The target is phospholipase A2.

Target sequence: LRILMLLLFSHGLSPAQGSLLQLHQMISEATGKNAFLHYGFYGCYCGLGGKGQPKDATDRCCQLHDTCYQNLLEHGCNAKTRSYCYSWHQGRLSCRPGSRCSYLSCECDRSLALCLRRNISSYRKGYQFFPQIRCY

Starting minibinder sequence: DDDGEFDAEEAALFIEVFIAFFKLQVEANEDNDDISEAYRRALKRLKQALRDFKKGNHSHVREALREVREALKEAIQELEEIEEEEEEEEDQ

Modelled complex:
């Protein structure tokens, strides 16, 4: 159903919009939380933009993901617009074979999703909607 | 999870994806009027934020994102209040 929802949106969405929805789906599956509501504005690095010191382990997951995307871009892969195939089965998140850029983009996203899951017990509601002006 | 600088096109994309997601949530929660209305109220604010951002020729990225953040914050508060009321009714 969630993969079907991504396919339905791809008819009217840019590649970048589809990629962001795919990331949302992956994180939501891994954490059991609505990713846009819980991580869209979390801390200093989760969501759009990022600067300063990460607030906690969850925020550090997002910082590492930002770095992962930047590394791919420096090597010719724009992960923000790349779609890929993955599976979620019995708690295992696996990236499917594809082009080099698709596979590497999926691995950046997979690492984030698993990192967020590992740190869900230390998630702080006080950072959920953290104003970025306070990141330095 | 983007760069430290806000790109106006990336901000619009971010807002548009939230709009699409909230439309799905309204549909998914048709059976619960309180929940679907909470999502519908947030959706209205997200659409307004996008319209205002586009009218400002993309020069007010931080303000648009602030409006989105506040709309989400309010939606979560409403959803949490609904959940608490439903739990209290079940305990009676």
């Amino acid at each position: 159903l969630r993969i079907l929802m991504l396919l339905l949106f791809s008819h009217g969405l840019s590649p970048a919009q589809g990629s962001l929805l795919q990331l949302h789906q992956m994180i939501s599956e891994a954490t059991g939380k609505n990713a846009f509501l819980h991580y869209g504005f979390y801390g200093c690095y989760c969501g759009l933009g990022g600067k300063g010191q990460p607030k906690d382990a969850t925020d550090r997951c997002c910082q590492l993901h930002d770095t992962c995307y930047q590394n791919l871009l420096e090597h010719g892969c724009n992960a923000k617009t790349r779609s890929y195939c993955y599976s979620w089965h019995q708690g295992r998140l696996s990236c499917r074979p594809g082009s080099r850029c698709s596979y590497l983009s999926c691995e950046c996203d997979r690492s984030l999703a698993l990192c967020l899951r590992r740190n869900i017990s230390s998630y702080r509601k006080g950072y959920q909607f953290f104003p970025q002006i306070r990141c330095y | 999870d983007d760069d430290g600088e806000f790109d106006a096109e990336e901000a619009a994309l971010f807002i548009e994806v939230f709009i699409a997601f909230f439309k799905l949530q309204v549909e998914a929660n048709e059976d619960n009027d309180d929940i679907s209305e909470a999502y519908r109220r947030a959706l209205k604010r997200l659409k307004q934020a996008l319209r205002d951002f586009k009218k400002g020729n993309h020069s007010h990225v931080r303000e648009a994102l602030r409006e989105v953040r506040e709309a989400l914050k309010e939606a979560i508060q409403e959803l949490e209040e609904i959940e608490e009321e439903e739990e209290e009714e079940e305990d009676q």

Every structure and binding outcome described here comes from computation, not from experiment.

The first candidate carries p.Phe21Tyr in binder helix 1, where Phe21 rests against target His24, Asn34 and Phe36. The result is a predicted gain, and the mutation is kept. Tyr21 contacts target Leu21, Asn34 and Phe36 and adds a hydrogen bond to Asn34, suggesting that this site rewards a polar group.

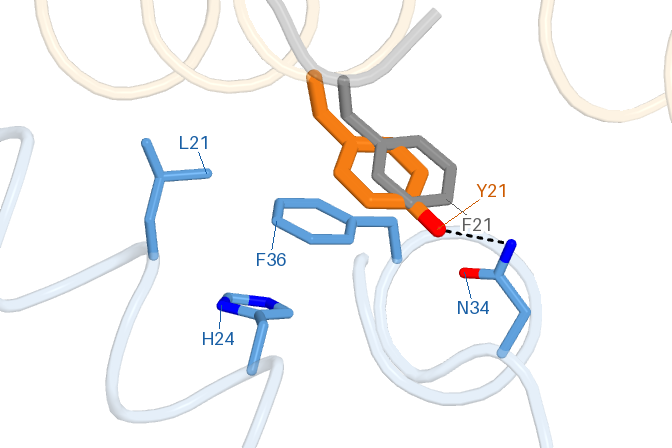
Close-up of p.Phe21Tyr with target Leu21, His24, Asn34 and Phe36, showing the old side chain in gray, the new one in orange and target residues in blue. In every panel, a dashed line is a polar contact in that particular model; the text goes by what most predictions agree on, which may be fewer bonds.

The mutation p.Phe6Gln replaces a binder loop residue that lies against target Leu48 and Gly49. Predicted binding is about the same, and the mutation is not kept. Gln6 has no lasting contact with the target, so the ring's packing appears dispensable.

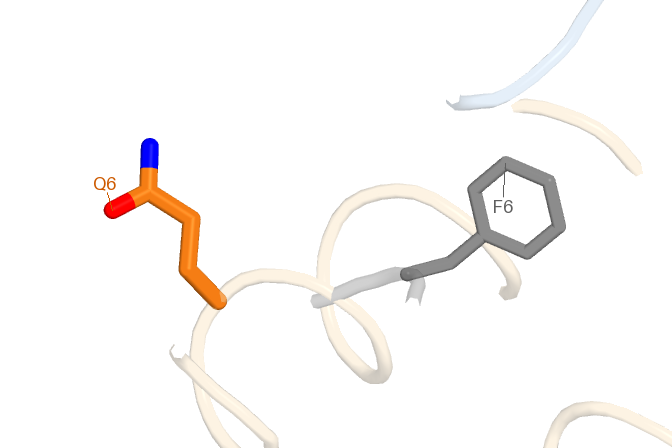
Close-up of p.Phe6Gln, with the old binder superimposed on the new pose.

In binder helix 3, p.Ile76Val shortens a side chain that touches target Leu37 and Phe129. This candidate is a better predicted binder and becomes the best design so far. Val76 keeps both partners, and binder Lys23 gains contact with target His11. The smaller side chain may fit more easily, though the contacts do not establish why.

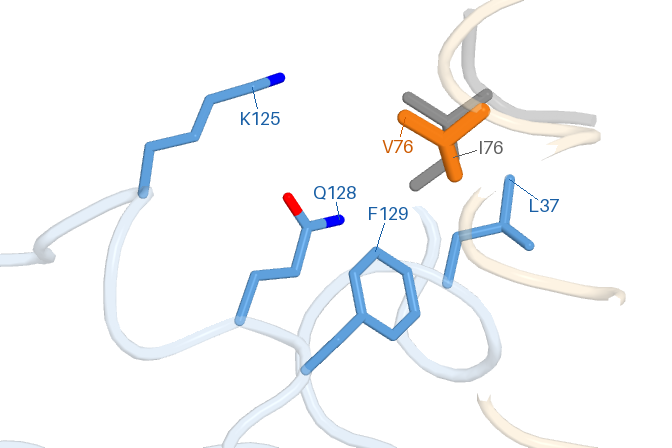
Close-up of p.Ile76Val with target Leu37, Lys125, Gln128 and Phe129.

Also in helix 3, p.Arg69His replaces an arginine that lies along target Phe41, Phe129 and Pro131. The candidate underperforms in silico and is set aside. His69 retains both phenylalanines and hydrogen-bonds to the Phe129 backbone but loses Pro131, while binder Lys23 leaves target His11. A rigid ring may follow this aromatic surface less well than a flexible chain.

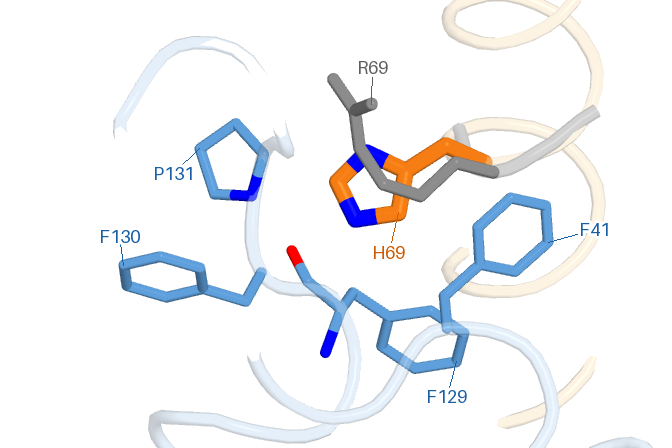
Close-up of p.Arg69His with target Phe41, Phe129, Phe130 and Pro131.

The mutation p.Ser36Gln falls in binder helix 2, where the serine has no persistent target partner. Predicted binding is essentially unchanged, so Ser36 stays. Gln36 also fails to engage the target, and contacts from binder Ala20 and Lys23 to target Leu13 and His11, respectively, disappear without evident cost.

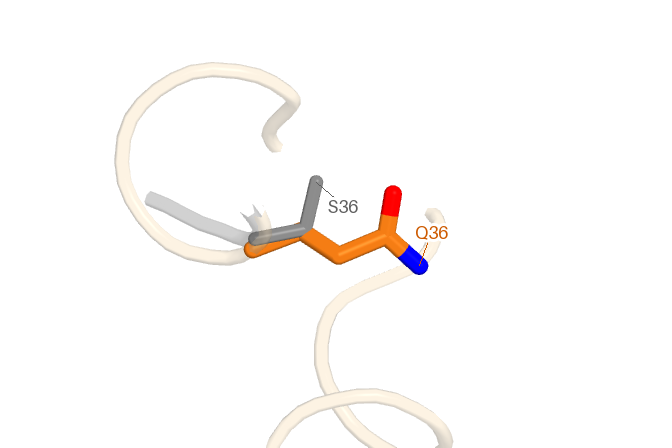
Close-up of p.Ser36Gln, with no target residue near enough to draw.

In helix 1, p.Lys23Asn replaces the lysine that touches target His11. The candidate is level with the best design so far and is not adopted. Asn23 makes no stable target contact, and binder Leu24 shifts from target Leu7 to Leu4 and Leu8. The His11 contact therefore seems to matter little.

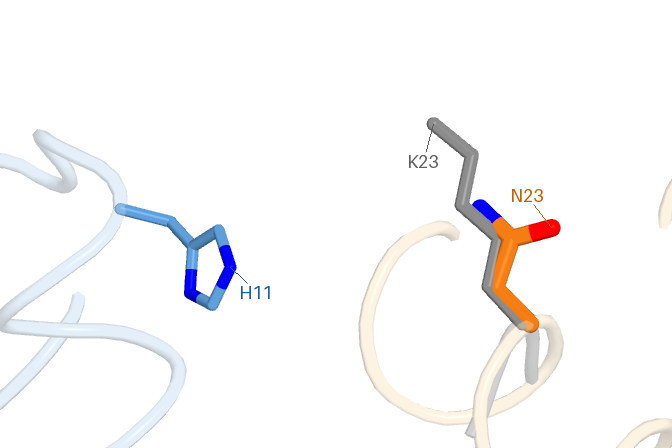
Close-up of p.Lys23Asn with target His11.

With p.Phe18Ser, helix 1 gives up a ring that sits against target Phe36. There is no clear predicted gain or loss, and Phe18 is retained. Ser18 still touches Phe36, and binder Phe14 now does too, which may compensate. The hydrogen bond from binder Tyr21 to target Asn34 is lost, so it appears inessential in this setting.

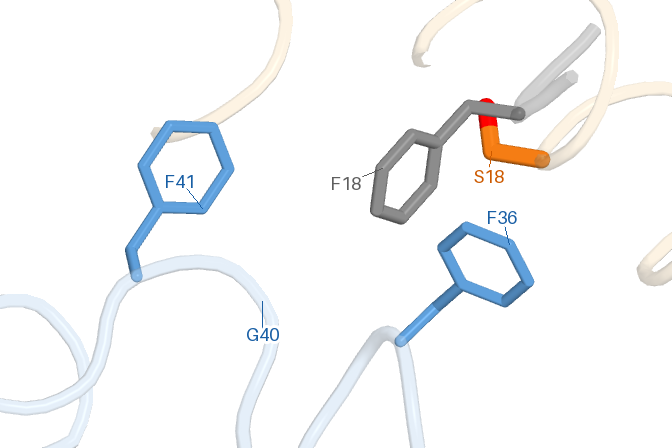
Close-up of p.Phe18Ser with target Phe36, Gly40 and Phe41.

The mutation p.Lys73Gly removes a helix 3 side chain that leans on target Phe129. Predicted binding is weaker, and the mutation is dropped. Gly73 only grazes Phe129. Lost packing is a likely cause, and glycine's low helix propensity may contribute.

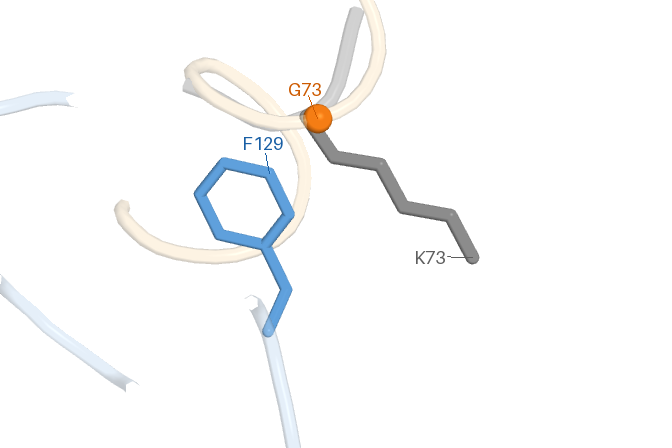
Close-up of p.Lys73Gly with target Phe129.

At the same position, p.Lys73Trp puts a large ring where the lysine meets target Phe129. The two designs perform alike in silico, and Lys73 stays. Trp73 preserves the contact, which suggests that nonpolar surface matters more here than positive charge.

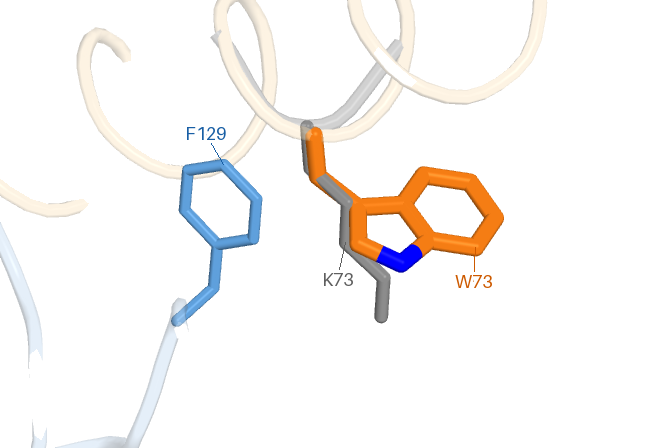
Close-up of p.Lys73Trp with target Phe129.

Farther along helix 3, p.Leu79Tyr replaces a leucine that only brushes target Leu37. A large predicted loss follows, and the candidate is discarded. It cannot be placed reliably on the target, so its contacts are unknown. Tyrosine may be too bulky for this edge or may disturb the binder's own packing.

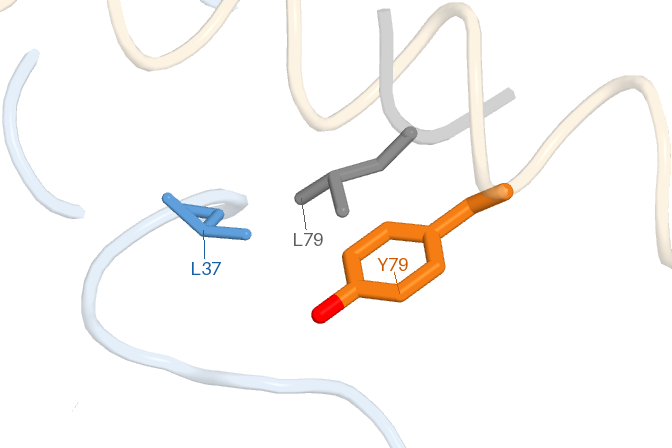
Close-up of p.Leu79Tyr with target Leu37, with the variant superimposed on the earlier design's pose.

The mutation p.Arg69Met alters the binder arginine that spans target Phe41, Phe129 and Pro131. Predicted binding holds steady, and the arginine is retained. Met69 keeps both phenylalanines without reaching Pro131. Neither that contact nor the charge seems necessary when a long, flexible side chain covers the rings.

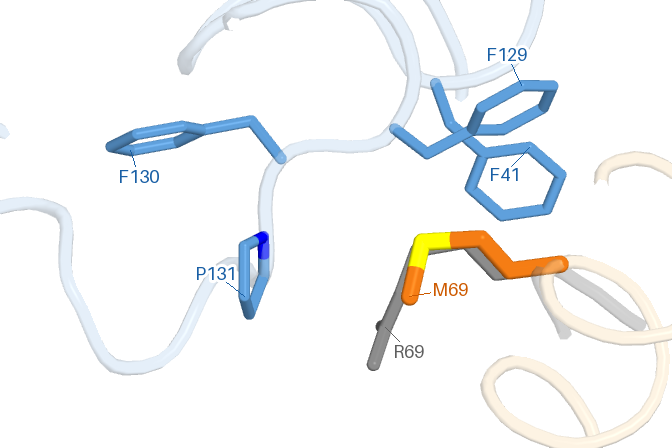
Close-up of p.Arg69Met with target Phe41, Phe129, Phe130 and Pro131.

In helix 1, p.Tyr21Asp replaces a tyrosine that now touches target Ile3, Asn34 and Phe36 and hydrogen-bonds to Asn34. The candidate is a comparable predicted binder and is not taken forward. Asp21 loses Ile3 but keeps the hydrogen bond and the Phe36 contact, implying that a small polar group can stand in for the ring.

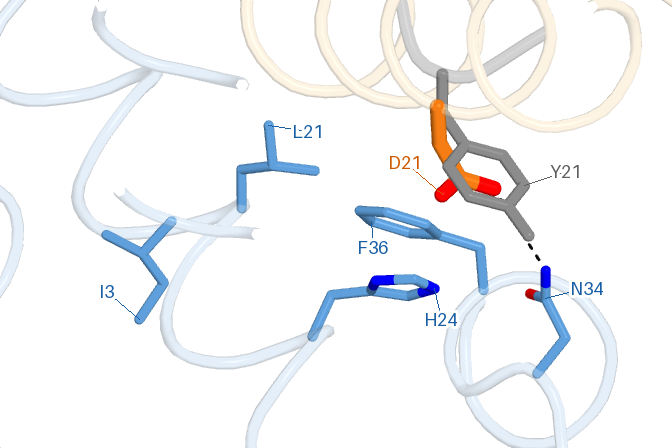
Close-up of p.Tyr21Asp with target Ile3, Leu21, His24, Asn34 and Phe36.

The mutation p.Tyr21Glu replaces the same tyrosine beside target Ile3, Asn34 and Phe36. Predicted binding is stronger, making this the best design so far. Glu21 hydrogen-bonds to Asn34 and touches Phe36, just as aspartate does. Its extra methylene may position the carboxylate better, but the contacts alone do not explain the difference.

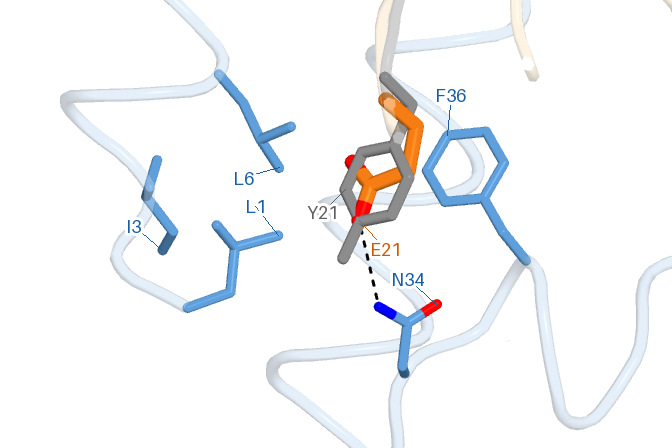
Close-up of p.Tyr21Glu with target Leu1, Ile3, Leu6, Asn34 and Phe36.

In helix 3, p.Arg69Tyr places an aromatic residue where the arginine meets target Phe41, Phe129 and Pro131. This candidate is a far poorer predicted binder and is set aside. Like histidine, Tyr69 keeps both phenylalanines, loses Pro131 and hydrogen-bonds to the Phe129 backbone. Since methionine loses Pro131 without penalty, a poorly accommodated ring is the likelier cause.

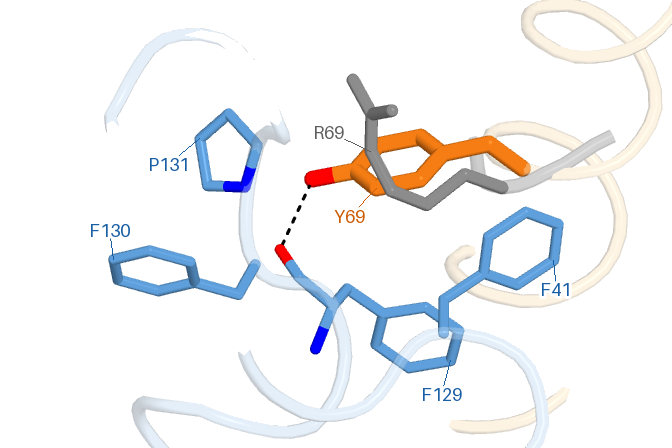
Close-up of p.Arg69Tyr with target Phe41, Phe129, Phe130 and Pro131.

The mutation p.Ala11Phe enlarges a helix 1 residue that scarcely reaches target Leu48. The outcome is a predicted loss, so Ala11 stays. Phe11 packs against Leu48, but binder Leu65 switches from that residue to target Phe41, and binder Phe6 loses target Gly49. The new ring may displace existing packing instead of adding to it.

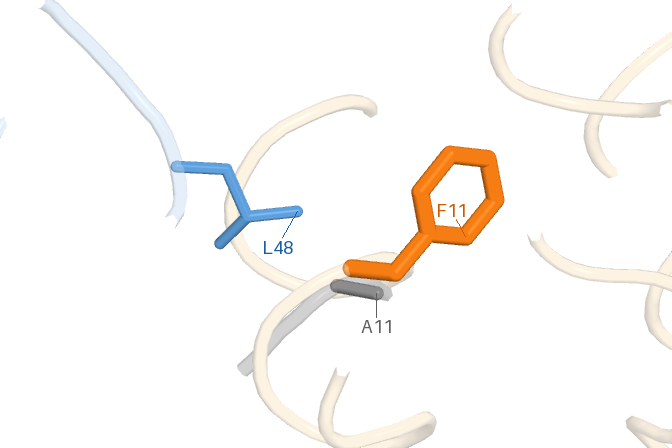
Close-up of p.Ala11Phe with target Leu48.

In the binder loop, p.Phe6Arg replaces a ring that now contacts target Leu48, Gly49 and Gln132. Little changes in predicted binding, and Phe6 is retained. Like glutamine, Arg6 finds no consistent partner, again suggesting that this position contributes little.

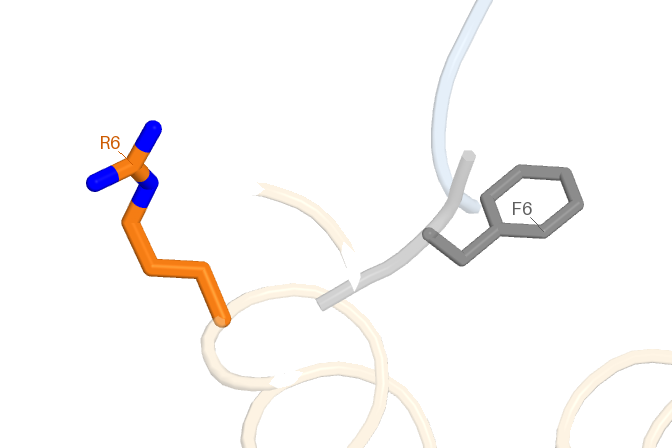
Close-up of p.Phe6Arg, with the old binder superimposed on the new pose.

The mutation p.Leu13Asn changes a helix 1 leucine that rests on target Gln17. The candidate outperforms the best design so far in silico and takes its place. Asn13 keeps the contact and adds a hydrogen bond to Gln17, while binder Glu10 gains packing against target Leu48. An amide probably suits this polar neighbor better than a hydrocarbon does.

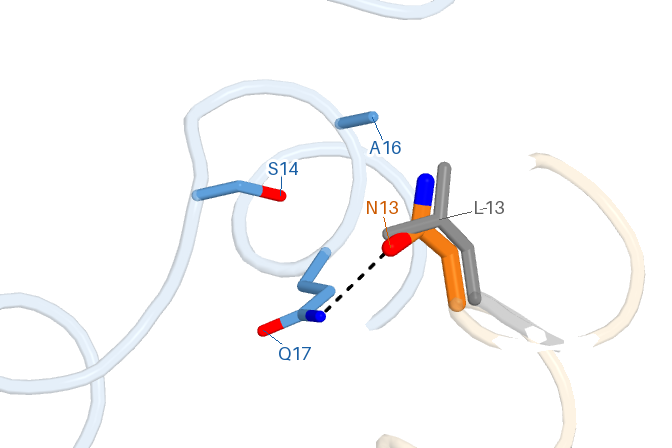
Close-up of p.Leu13Asn with target Ser14, Ala16 and Gln17.

In helix 3, p.Val76Ile restores the starting residue where valine contacts target Leu37 and Phe129. Predicted binding weakens, and Val76 stays. Ile76 has the same partners, but binder Glu21 loses a salt bridge it now makes with target Arg2, and binder Leu24 loses target Phe9. The extra bulk may shift how the whole binder sits, consistent with the earlier preference for valine.

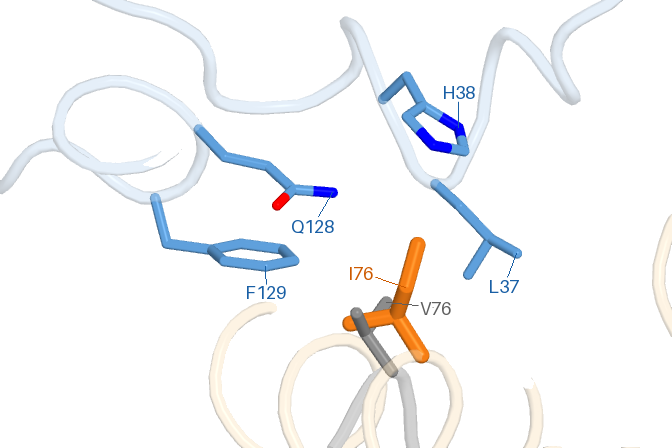
Close-up of p.Val76Ile with target Leu37, His38, Gln128 and Phe129.

The mutation p.Val17Ala trims a helix 1 residue nestled among target Gln17, Leu20, Leu21 and Phe36. Predicted binding is much the same, and the mutation is not kept. Ala17 holds only Leu20 and Phe36, and the binder's contacts with target Arg2 and Phe9 are lost. New packing by binder Asn13, Phe18 and Ala20, against target Ala16, Phe41 and Leu21 respectively, may offset this.

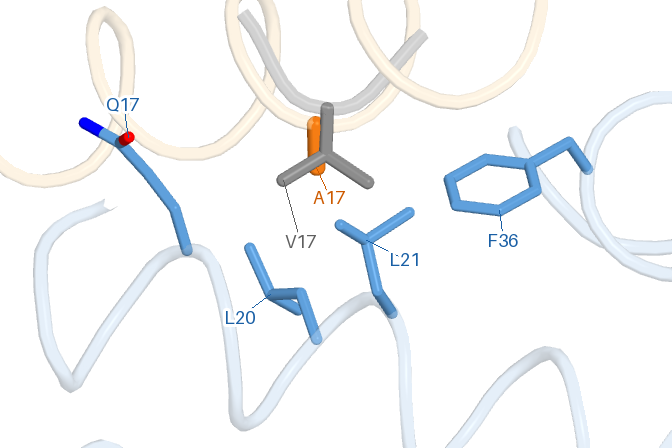
Close-up of p.Val17Ala with target Gln17, Leu20, Leu21 and Phe36.

The best design overall carries p.Leu13Asn/p.Phe21Glu/p.Ile76Val. It is a far better predicted binder than the starting design, and its interface is modelled with confidence.

Final sequence: DDDGEFDAEEAANFIEVFIAEFKLQVEANEDNDDISEAYRRALKRLKQALRDFKKGNHSHVREALREVREALKEAVQELEEIEEEEEEEEDQ

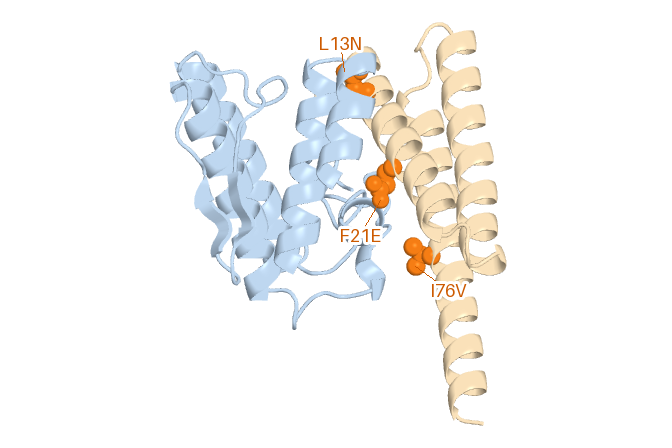
The whole final complex, with the target in pale blue, the binder in pale orange and the side chains that differ from the start as orange spheres.

Against this target, the predictions favor two binder helices covering a largely hydrophobic surface. In helix 1, Phe14, Val17, Phe18 and Phe22 together cover target Leu20, Leu21, Phe36, Leu37, Phe41 and Leu48, although positions 17 and 18 each tolerate a smaller residue. In helix 3, Leu65 meets target Leu48, while residues 68, 69, 72, 73 and 76 cover target Leu37, Phe41 and Phe129. Binder position 69 does best with a long, flexible chain such as arginine or methionine, position 73 with enough side chain to reach target Phe129, and position 76 with valine over isoleucine.

The predictions also favor polar partners for the target's amides: binder Asn13 for target Gln17, and binder Glu21 for target Asn34, with a salt bridge to target Arg2 as well. Binder Glu10 and Glu80 pair with target Lys80 and Lys125, respectively, though their contribution is untested. Binder positions 6, 23 and 36 appear indifferent to the mutations tried. The binder changes predicted to weaken binding, and so best avoided, are histidine or tyrosine at 69, glycine at 73, isoleucine at 76, and aromatic bulk at the marginal positions 11 and 79.